The target is a zinc finger DksA/TraR C4-type domain-containing protein from Microbacteriaceae.

Target sequence: MTGIAERATTTTSLTARQLTALRVHLVSDRERTDGVITQLIGEMDAFVSARRDTSTDDEHDPEGPTLAFERSQSEAMLSQARQHLRDIDGALLRMDEGRYGRCTSCTGEIALGRLQARPQSPLCISCAGRLR

Starting nanobody, numbered sequentially along the chain: QVQLQESGGGLVQPGSSLRLSCAASGFTFSNHSMHWVRQAPGKGPEWVSSISSYGSYTHYATSVKGRFSISRDNPSKTLYLQMNSLRPEDSAVYYCARRRDTSTIRDSLSDAYRGQGTQVTVSS

Computed backbone of the complex, before any changes:
């Protein structure tokens, strides 16, 4: 029996074993990413919240140039981590709906090597590079 | 609608322990990191601790590290804070909090969803 008949029962060429491995990777990465987010939020939010609500805060210079730089870096890291989390959640949803492995822009299959390196990616390499 | 309800506070002596609970409803609890924030009279809110969505990562303010332990039970949609070796400076109203999805880092926990809080008073 050729592989043609087997293809009629799936949406991509990914095997069940490959999907399971990618899901394990996504779930582990999600928890790690959420850990980064909680660390950044907690450290920065306590500082910001104390300044916004207090009637007891000294009007001391709020932060020197080093602290301003660190806050800017933390904001960039938080933005990147939140986007990564959204991509992971999108990928898990596509797995649950049987749509994982297809580019959300062009509907072509995403190469296995790309998924193994970036399982959260919603786009094939062509669409990600804007080569459509 | 997001609802959070804290409990377990009380009046205790220094060195005592307390366990706070927070019952959550109106959202998918296991999809969100959770936080404890405290506020003493006349002070702004102070971040205390955070826990990732599945509990694998926990973080603590320097003032409570080694004494407090955050945990969660996702099936029962409950967040916990075990507070050991309590000190007078730990006296505050304690709130559990969930961030709003659109908050920036600067607006993080100041506009978070919170309950009514539970009072912890540590006094000799």

Every structure and outcome here is a computed prediction, and none is a laboratory measurement.

The first variant carries Arg106Ile, and predicted binding is greatly weakened relative to the starting design, which remains the incumbent. Arg106, in the binder's CDR3, sits near the target's Arg71. Removing a like charge might seem helpful, yet the isoleucine variant has no reliable bound arrangement. The contacts do not explain why.

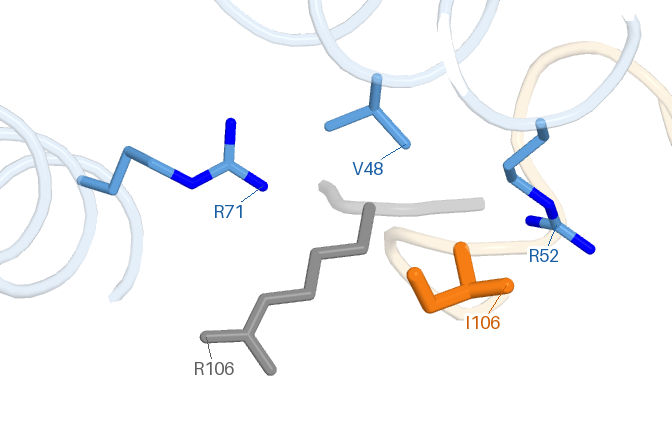
Arg106Ile is overlaid on the earlier pose near target Val48, Arg52 and Arg71, with the old side chain gray, the new one orange and target residues blue. Dashes in these pictures mark polar contacts in a single prediction; a bond that most other predictions lack is treated as absent in the text.

Given Asn31Thr and His32Ser in CDR1, binding is expected to improve. The binder's Asn31 only grazes target Arg30, whereas Thr31 makes a backbone hydrogen bond to it. Neither residue at binder position 32 holds a steady contact. The pair may settle the loop against the helix, though their contributions cannot be separated. Both edits pass into the incumbent.

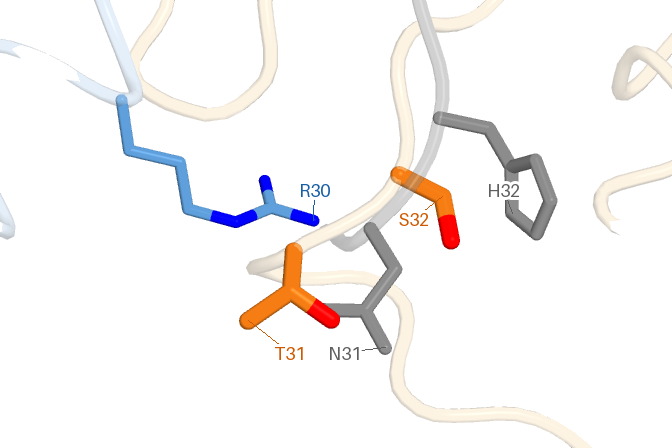
Asn31Thr and His32Ser are shown with target Arg30.

When Ser53Gln is applied, modelled contact with the target weakens sharply. Ser53 in CDR2 makes backbone hydrogen bonds to target Glu31 and Asp34, and its hydroxyl also bonds to Asp34. With glutamine, the binder cannot be placed with confidence. The longer side chain probably overshoots a bond suited to serine's short reach.

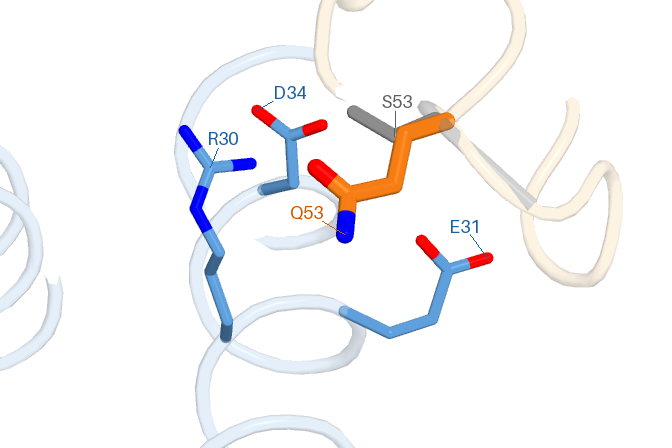
Ser53Gln is laid onto the earlier pose beside target Arg30, Glu31 and Asp34.

Under Ser53Arg, the interface is predicted to become much weaker. Arginine could in principle pair with the target's Glu31 or Asp34, but no dependable complex replaces the one serine supports. Fit appears to matter more here than complementary charge.

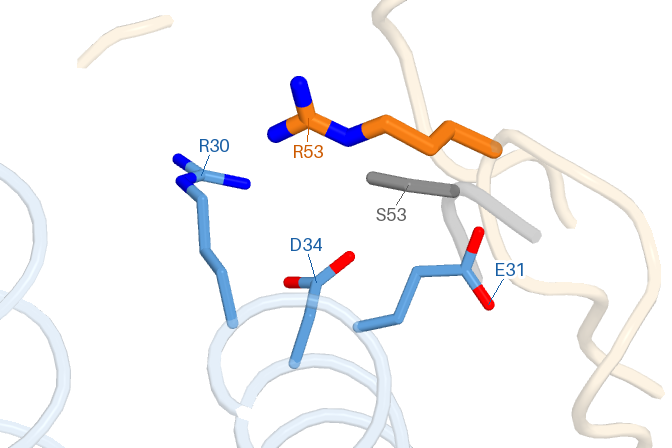
Ser53Arg appears with target Arg30, Glu31 and Asp34.

The binder bearing Ser52Gln, Thr104Tyr and Ile105Asp falls far short of the incumbent in prediction, and its placement is uncertain. In the incumbent, Ser52 hydrogen-bonds to target Glu31 and rests against Asp34, while CDR3's Thr104 and Ile105 have no steady contact. Crowding in CDR2 is plausible, but the added ring or charge in CDR3 could also be responsible.

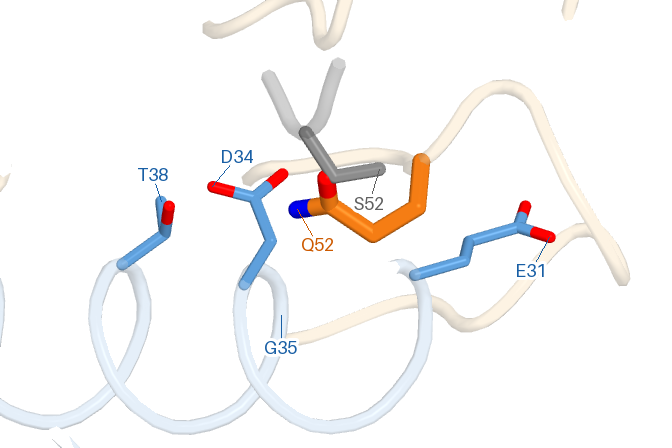
Ser52Gln is shown among target Glu31, Asp34, Gly35 and Thr38.

The Ser53Asp variant is predicted to engage the target far less strongly than the incumbent, with no convincing binding mode. Aspartate replaces a hydroxyl that bonds to target Asp34 with a carboxylate likely to repel it. Since neutral, positive and negative replacements all fare badly, the common cause is probably the loss of serine's small size and hydroxyl.

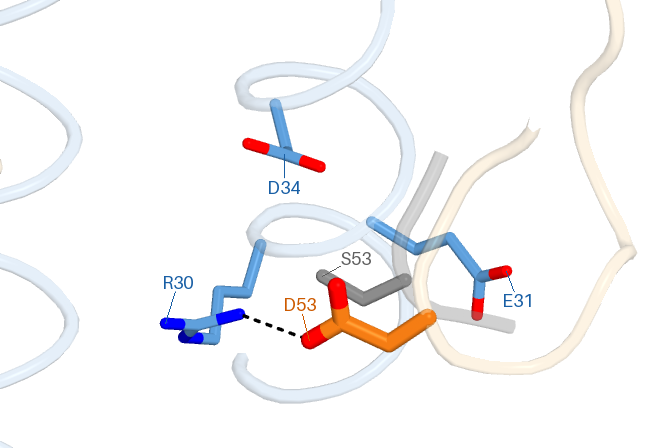
Ser53Asp is drawn beside target Arg30, Glu31 and Asp34.

For Tyr54Arg, His59Asn and Arg99Tyr, computed binding is weakened relative to the incumbent. Arg54 still lies against target Glu31 but loses tyrosine's contact with Val27, and the backbone bonds from binder positions 54 and 55 to Glu31 disappear. Asn59 bonds to target Gln39, giving up histidine's bond to Thr38 and its packing against both. Tyr99 keeps the contact with target Ile41. The losses cluster in CDR2, but no single edit can be blamed.

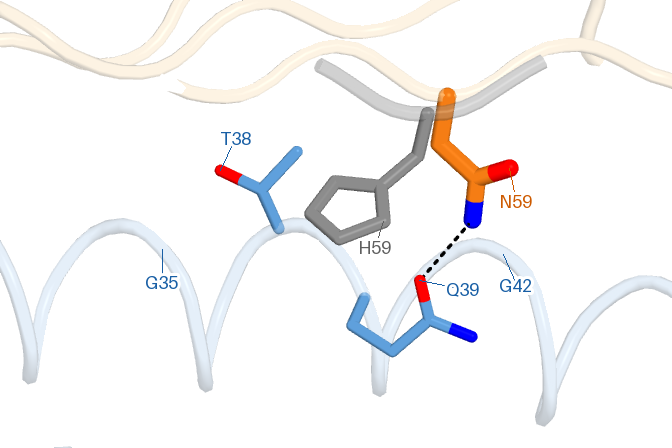
His59Asn is shown with target Gly35, Thr38, Gln39 and Gly42.

Given Arg99Leu alone, binding is expected to improve greatly, and this variant becomes the incumbent. Arg99 in CDR3 touches target Ile41 but holds a positive charge near target Arg82. Leucine keeps the hydrophobic contact without the charge, and the binder's Arg100, Asp101 and Ser103 gain backbone hydrogen bonds to Arg82. Relieving the repulsion probably lets the loop close around that arginine. Tyrosine also removed the charge, but its bulk or its companion edits may have hidden any benefit.

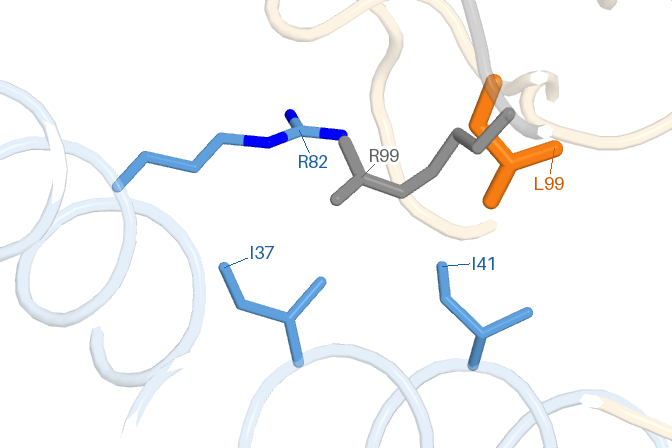
Arg99Leu appears with target Ile37, Ile41 and Arg82.

When Ser50Tyr is applied, predicted contact with the target weakens severely. Ser50, at the start of CDR2, sits against target Thr38, and the tyrosine variant finds no well-defined position. There is probably too little room for an aromatic ring between binder and helix.

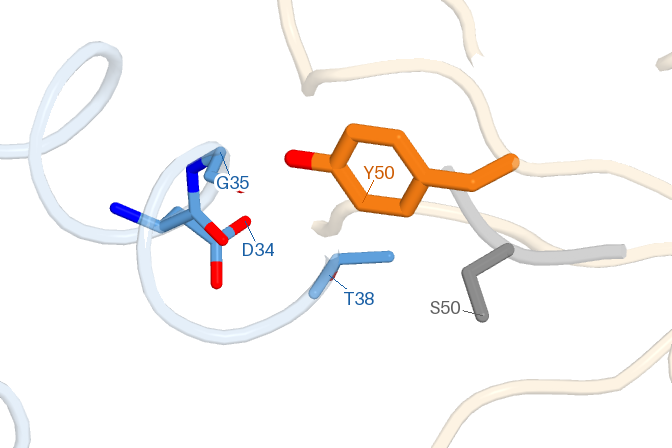
Ser50Tyr is drawn near target Asp34, Gly35 and Thr38.

Under Ser33Ala, Ser53Arg and Asp101Glu, the modelled interface becomes much weaker and its geometry uncertain. In the incumbent, Ser33 merely brushes target Asp34 and Thr38, Asp101 bonds through its backbone to target Arg82, and Ser53 bonds to target Arg30, Glu31 and Asp34. Ser53Arg is the likeliest cause, having already been damaging alone.

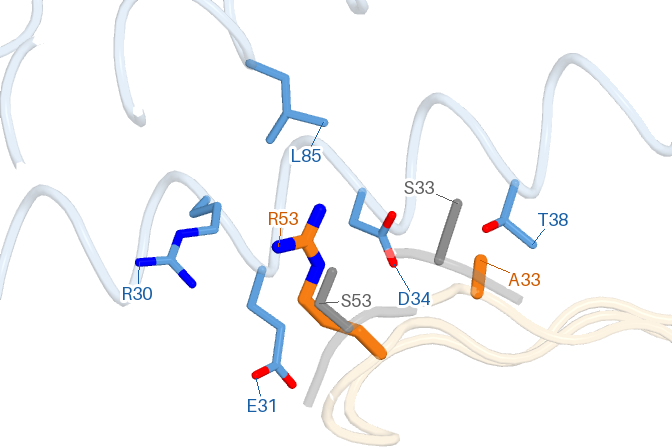
Ser53Arg and Ser33Ala are shown with target Arg30, Glu31, Asp34, Thr38 and Leu85.

The binder bearing Gly55Tyr is predicted to underperform the incumbent by a wide margin. Gly55 contributes a backbone hydrogen bond to target Glu31, and with tyrosine no trustworthy complex emerges. Glycine permits tight turns, so a large side chain may distort this part of CDR2 or collide with the helix.

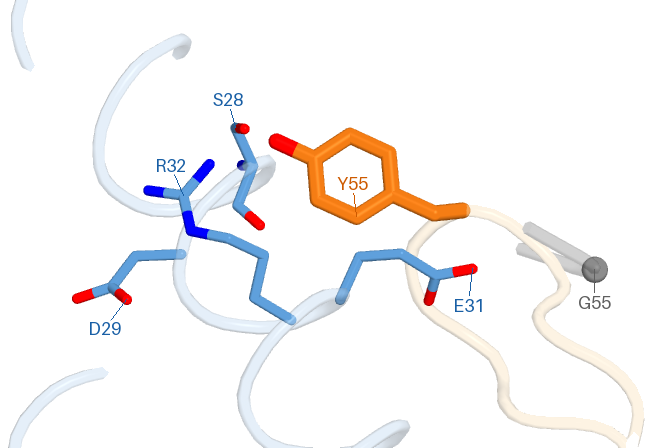
Gly55Tyr is overlaid on the earlier pose near target Ser28, Asp29, Glu31 and Arg32.

The Thr102Ser variant is expected to engage the target about as strongly as the incumbent and is not kept. Thr102 hardly reaches target Arg82, while Ser102 makes a backbone bond to it. The binder's Asp101 gains salt bridges with target Arg82 and Arg86, and its Ser108 bonds to Arg82. However, Asp101 and Ser103 lose their backbone bonds to that arginine, and binder Ile105 leaves target Ser74. CDR3 seems to exchange contacts of similar worth.

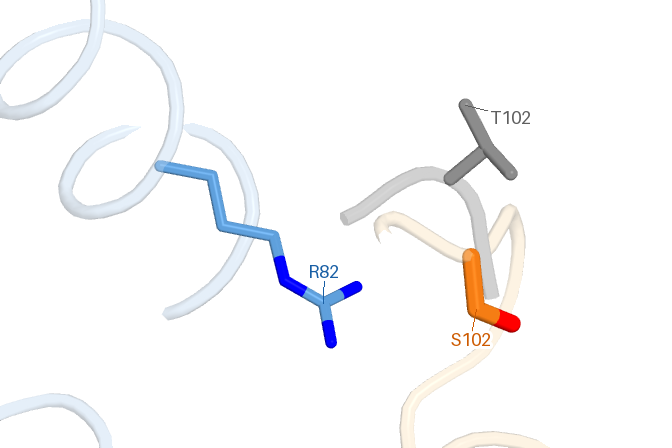
Thr102Ser is shown beside target Arg82.

With Thr31Gln and Tyr54Gly, predicted binding is essentially unchanged, and the incumbent stays. Gln31 retains the backbone bond to target Arg30. Gly54 retains the one to target Glu31 but loses the ring's packing against Val27 and Glu31, while binder Ser53 now reaches Glu31 through its side chain instead of its backbone. Both edited positions appear to work mainly through the main chain.

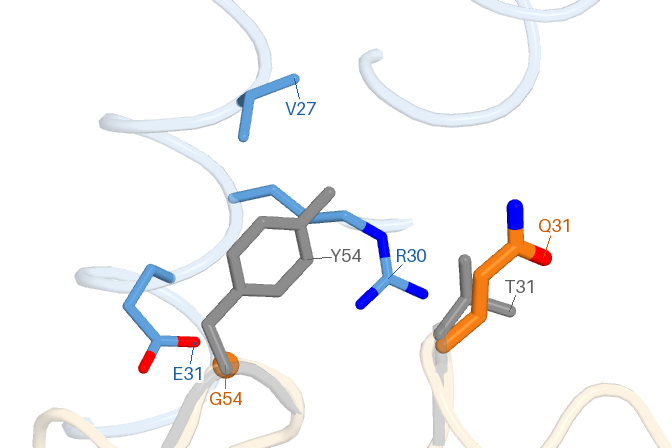
Tyr54Gly and Thr31Gln appear with target Val27, Arg30 and Glu31.

Given Gly55Tyr and Ser108Arg, expected binding is greatly diminished, with no credible docking. The first edit again replaces the glycine that bonds to target Glu31, which could account for the whole loss. Binder Ser108 lightly touches target Ile41 and Arg82, so arginine there might add repulsion, but this variant cannot establish that.

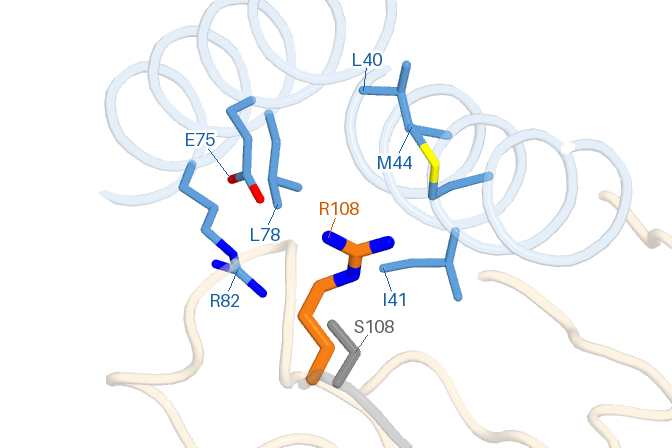
Ser108Arg is laid onto the earlier pose among target Leu40, Ile41, Met44, Glu75, Leu78 and Arg82.

When His59Asn, Thr102Asp and Ser103Gly are applied, contact with the target is predicted to weaken. Asn59 still lies against target Thr38, but bonds to its backbone rather than its side chain and loses the packing with Gln39. Asp102 remains marginal to target Arg82, and Gly103 keeps its backbone bond there. Framework Trp47 gains contact with target Ile41 and binder Arg106 is no longer near target Arg71, but the backbone bonds from Asp101 to target Arg82 and from Ile105 to target Glu75 are lost. Both variants containing His59Asn fare worse, which suggests, without isolating it, a preference for histidine.

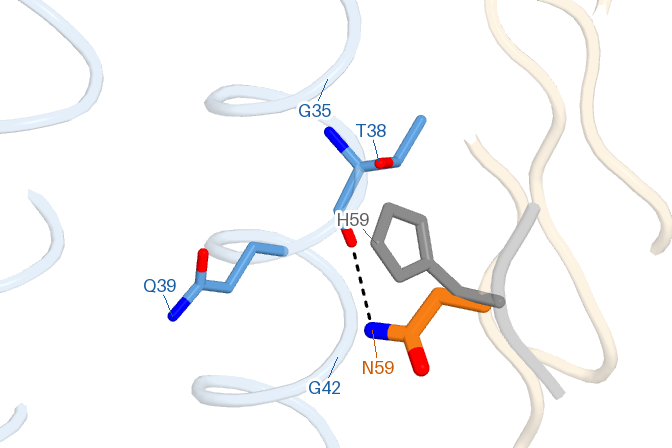
His59Asn is drawn among target Gly35, Thr38, Gln39 and Gly42.

Under Ser33Ala and Ile105Val, the computed interface is neither clearly stronger nor weaker, and neither edit is kept. Ala33, like serine, only skims target Asp34 and Thr38. Val105 preserves isoleucine's packing against target Met44, Glu75 and Leu78 and its backbone bond to Glu75, trading Leu40 and Ser74 for Ile41. This largely hydrophobic patch seems to accept either branched side chain.

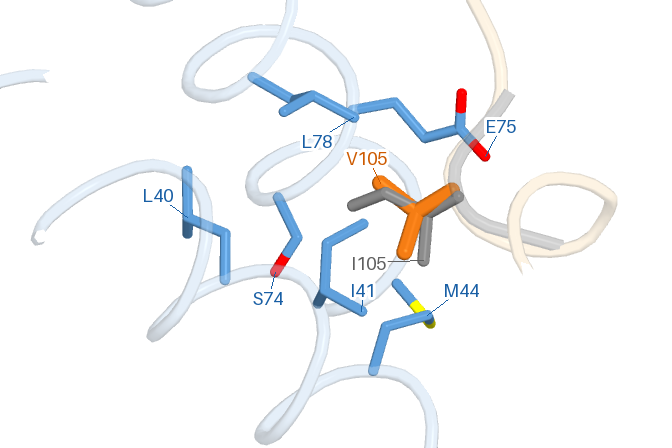
Ile105Val is shown with target Leu40, Ile41, Met44, Ser74, Glu75 and Leu78.

The binder bearing Tyr54Leu, Leu99Ile and Ser108Thr is predicted to outperform the incumbent and replaces it. Leu54 keeps the backbone bond and packing with target Glu31 but no longer reaches Val27. Ile99 lies against target Ile41 as leucine did, and Thr108 now packs there too, where serine made only glancing contact. Binder Ile105 loses its backbone bond to target Glu75. Fuller coverage of Ile41 may explain the gain, though the credit belongs to the edits as a group.

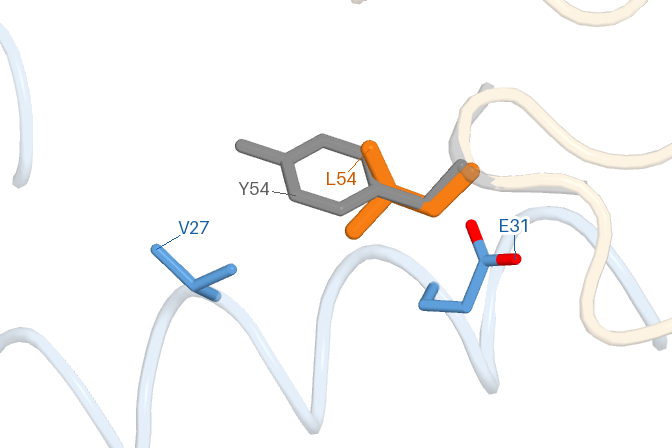
Tyr54Leu appears beside target Val27 and Glu31.

This last variant is the best overall and is predicted to bind far better than the start, from which it differs by Asn31Thr, His32Ser, Tyr54Leu, Arg99Ile and Ser108Thr.

Final sequence: QVQLQESGGGLVQPGSSLRLSCAASGFTFSTSSMHWVRQAPGKGPEWVSSISSLGSYTHYATSVKGRFSISRDNPSKTLYLQMNSLRPEDSAVYYCARIRDTSTIRDTLSDAYRGQGTQVTVSS

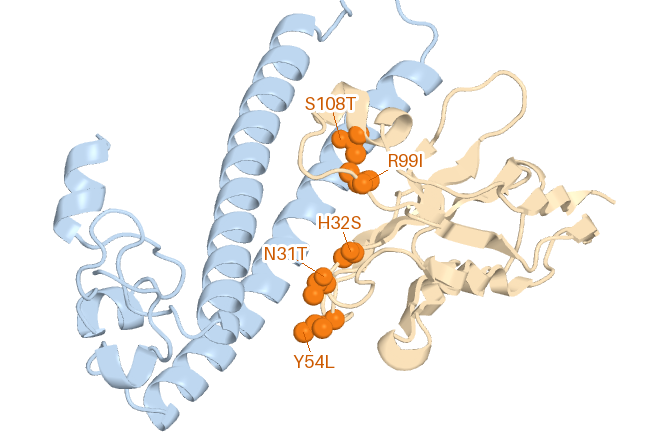
The whole final complex shows the target in pale blue and the binder in pale orange, with side chains that differ from the start as orange spheres.

The predictions favor a compact CDR2 that supplies hydrogen bonds to the target's Glu31 and Asp34. On the binder, that means serine at 53, glycine at 55, a small residue at 50 and probably serine at 52, with histidine at 59 against target Thr38 and Gln39. The binder's Trp47, Ser56 and Tyr57 also make contacts, but no variant tests them. Binder positions 31 and 54 appear more tolerant, provided their backbone bonds survive.

In CDR3, the predictions favor uncharged packing against target Ile41, with leucine or isoleucine at 99 and perhaps threonine at 108. Isoleucine or valine at 105 covers target Met44 and Leu78, while the loop's backbone bonds to target Arg82. They argue against positive charge at binder position 99, bulk at 50 or 55, longer or charged side chains at 53, and replacing Arg106 with isoleucine merely because it sits near a like charge.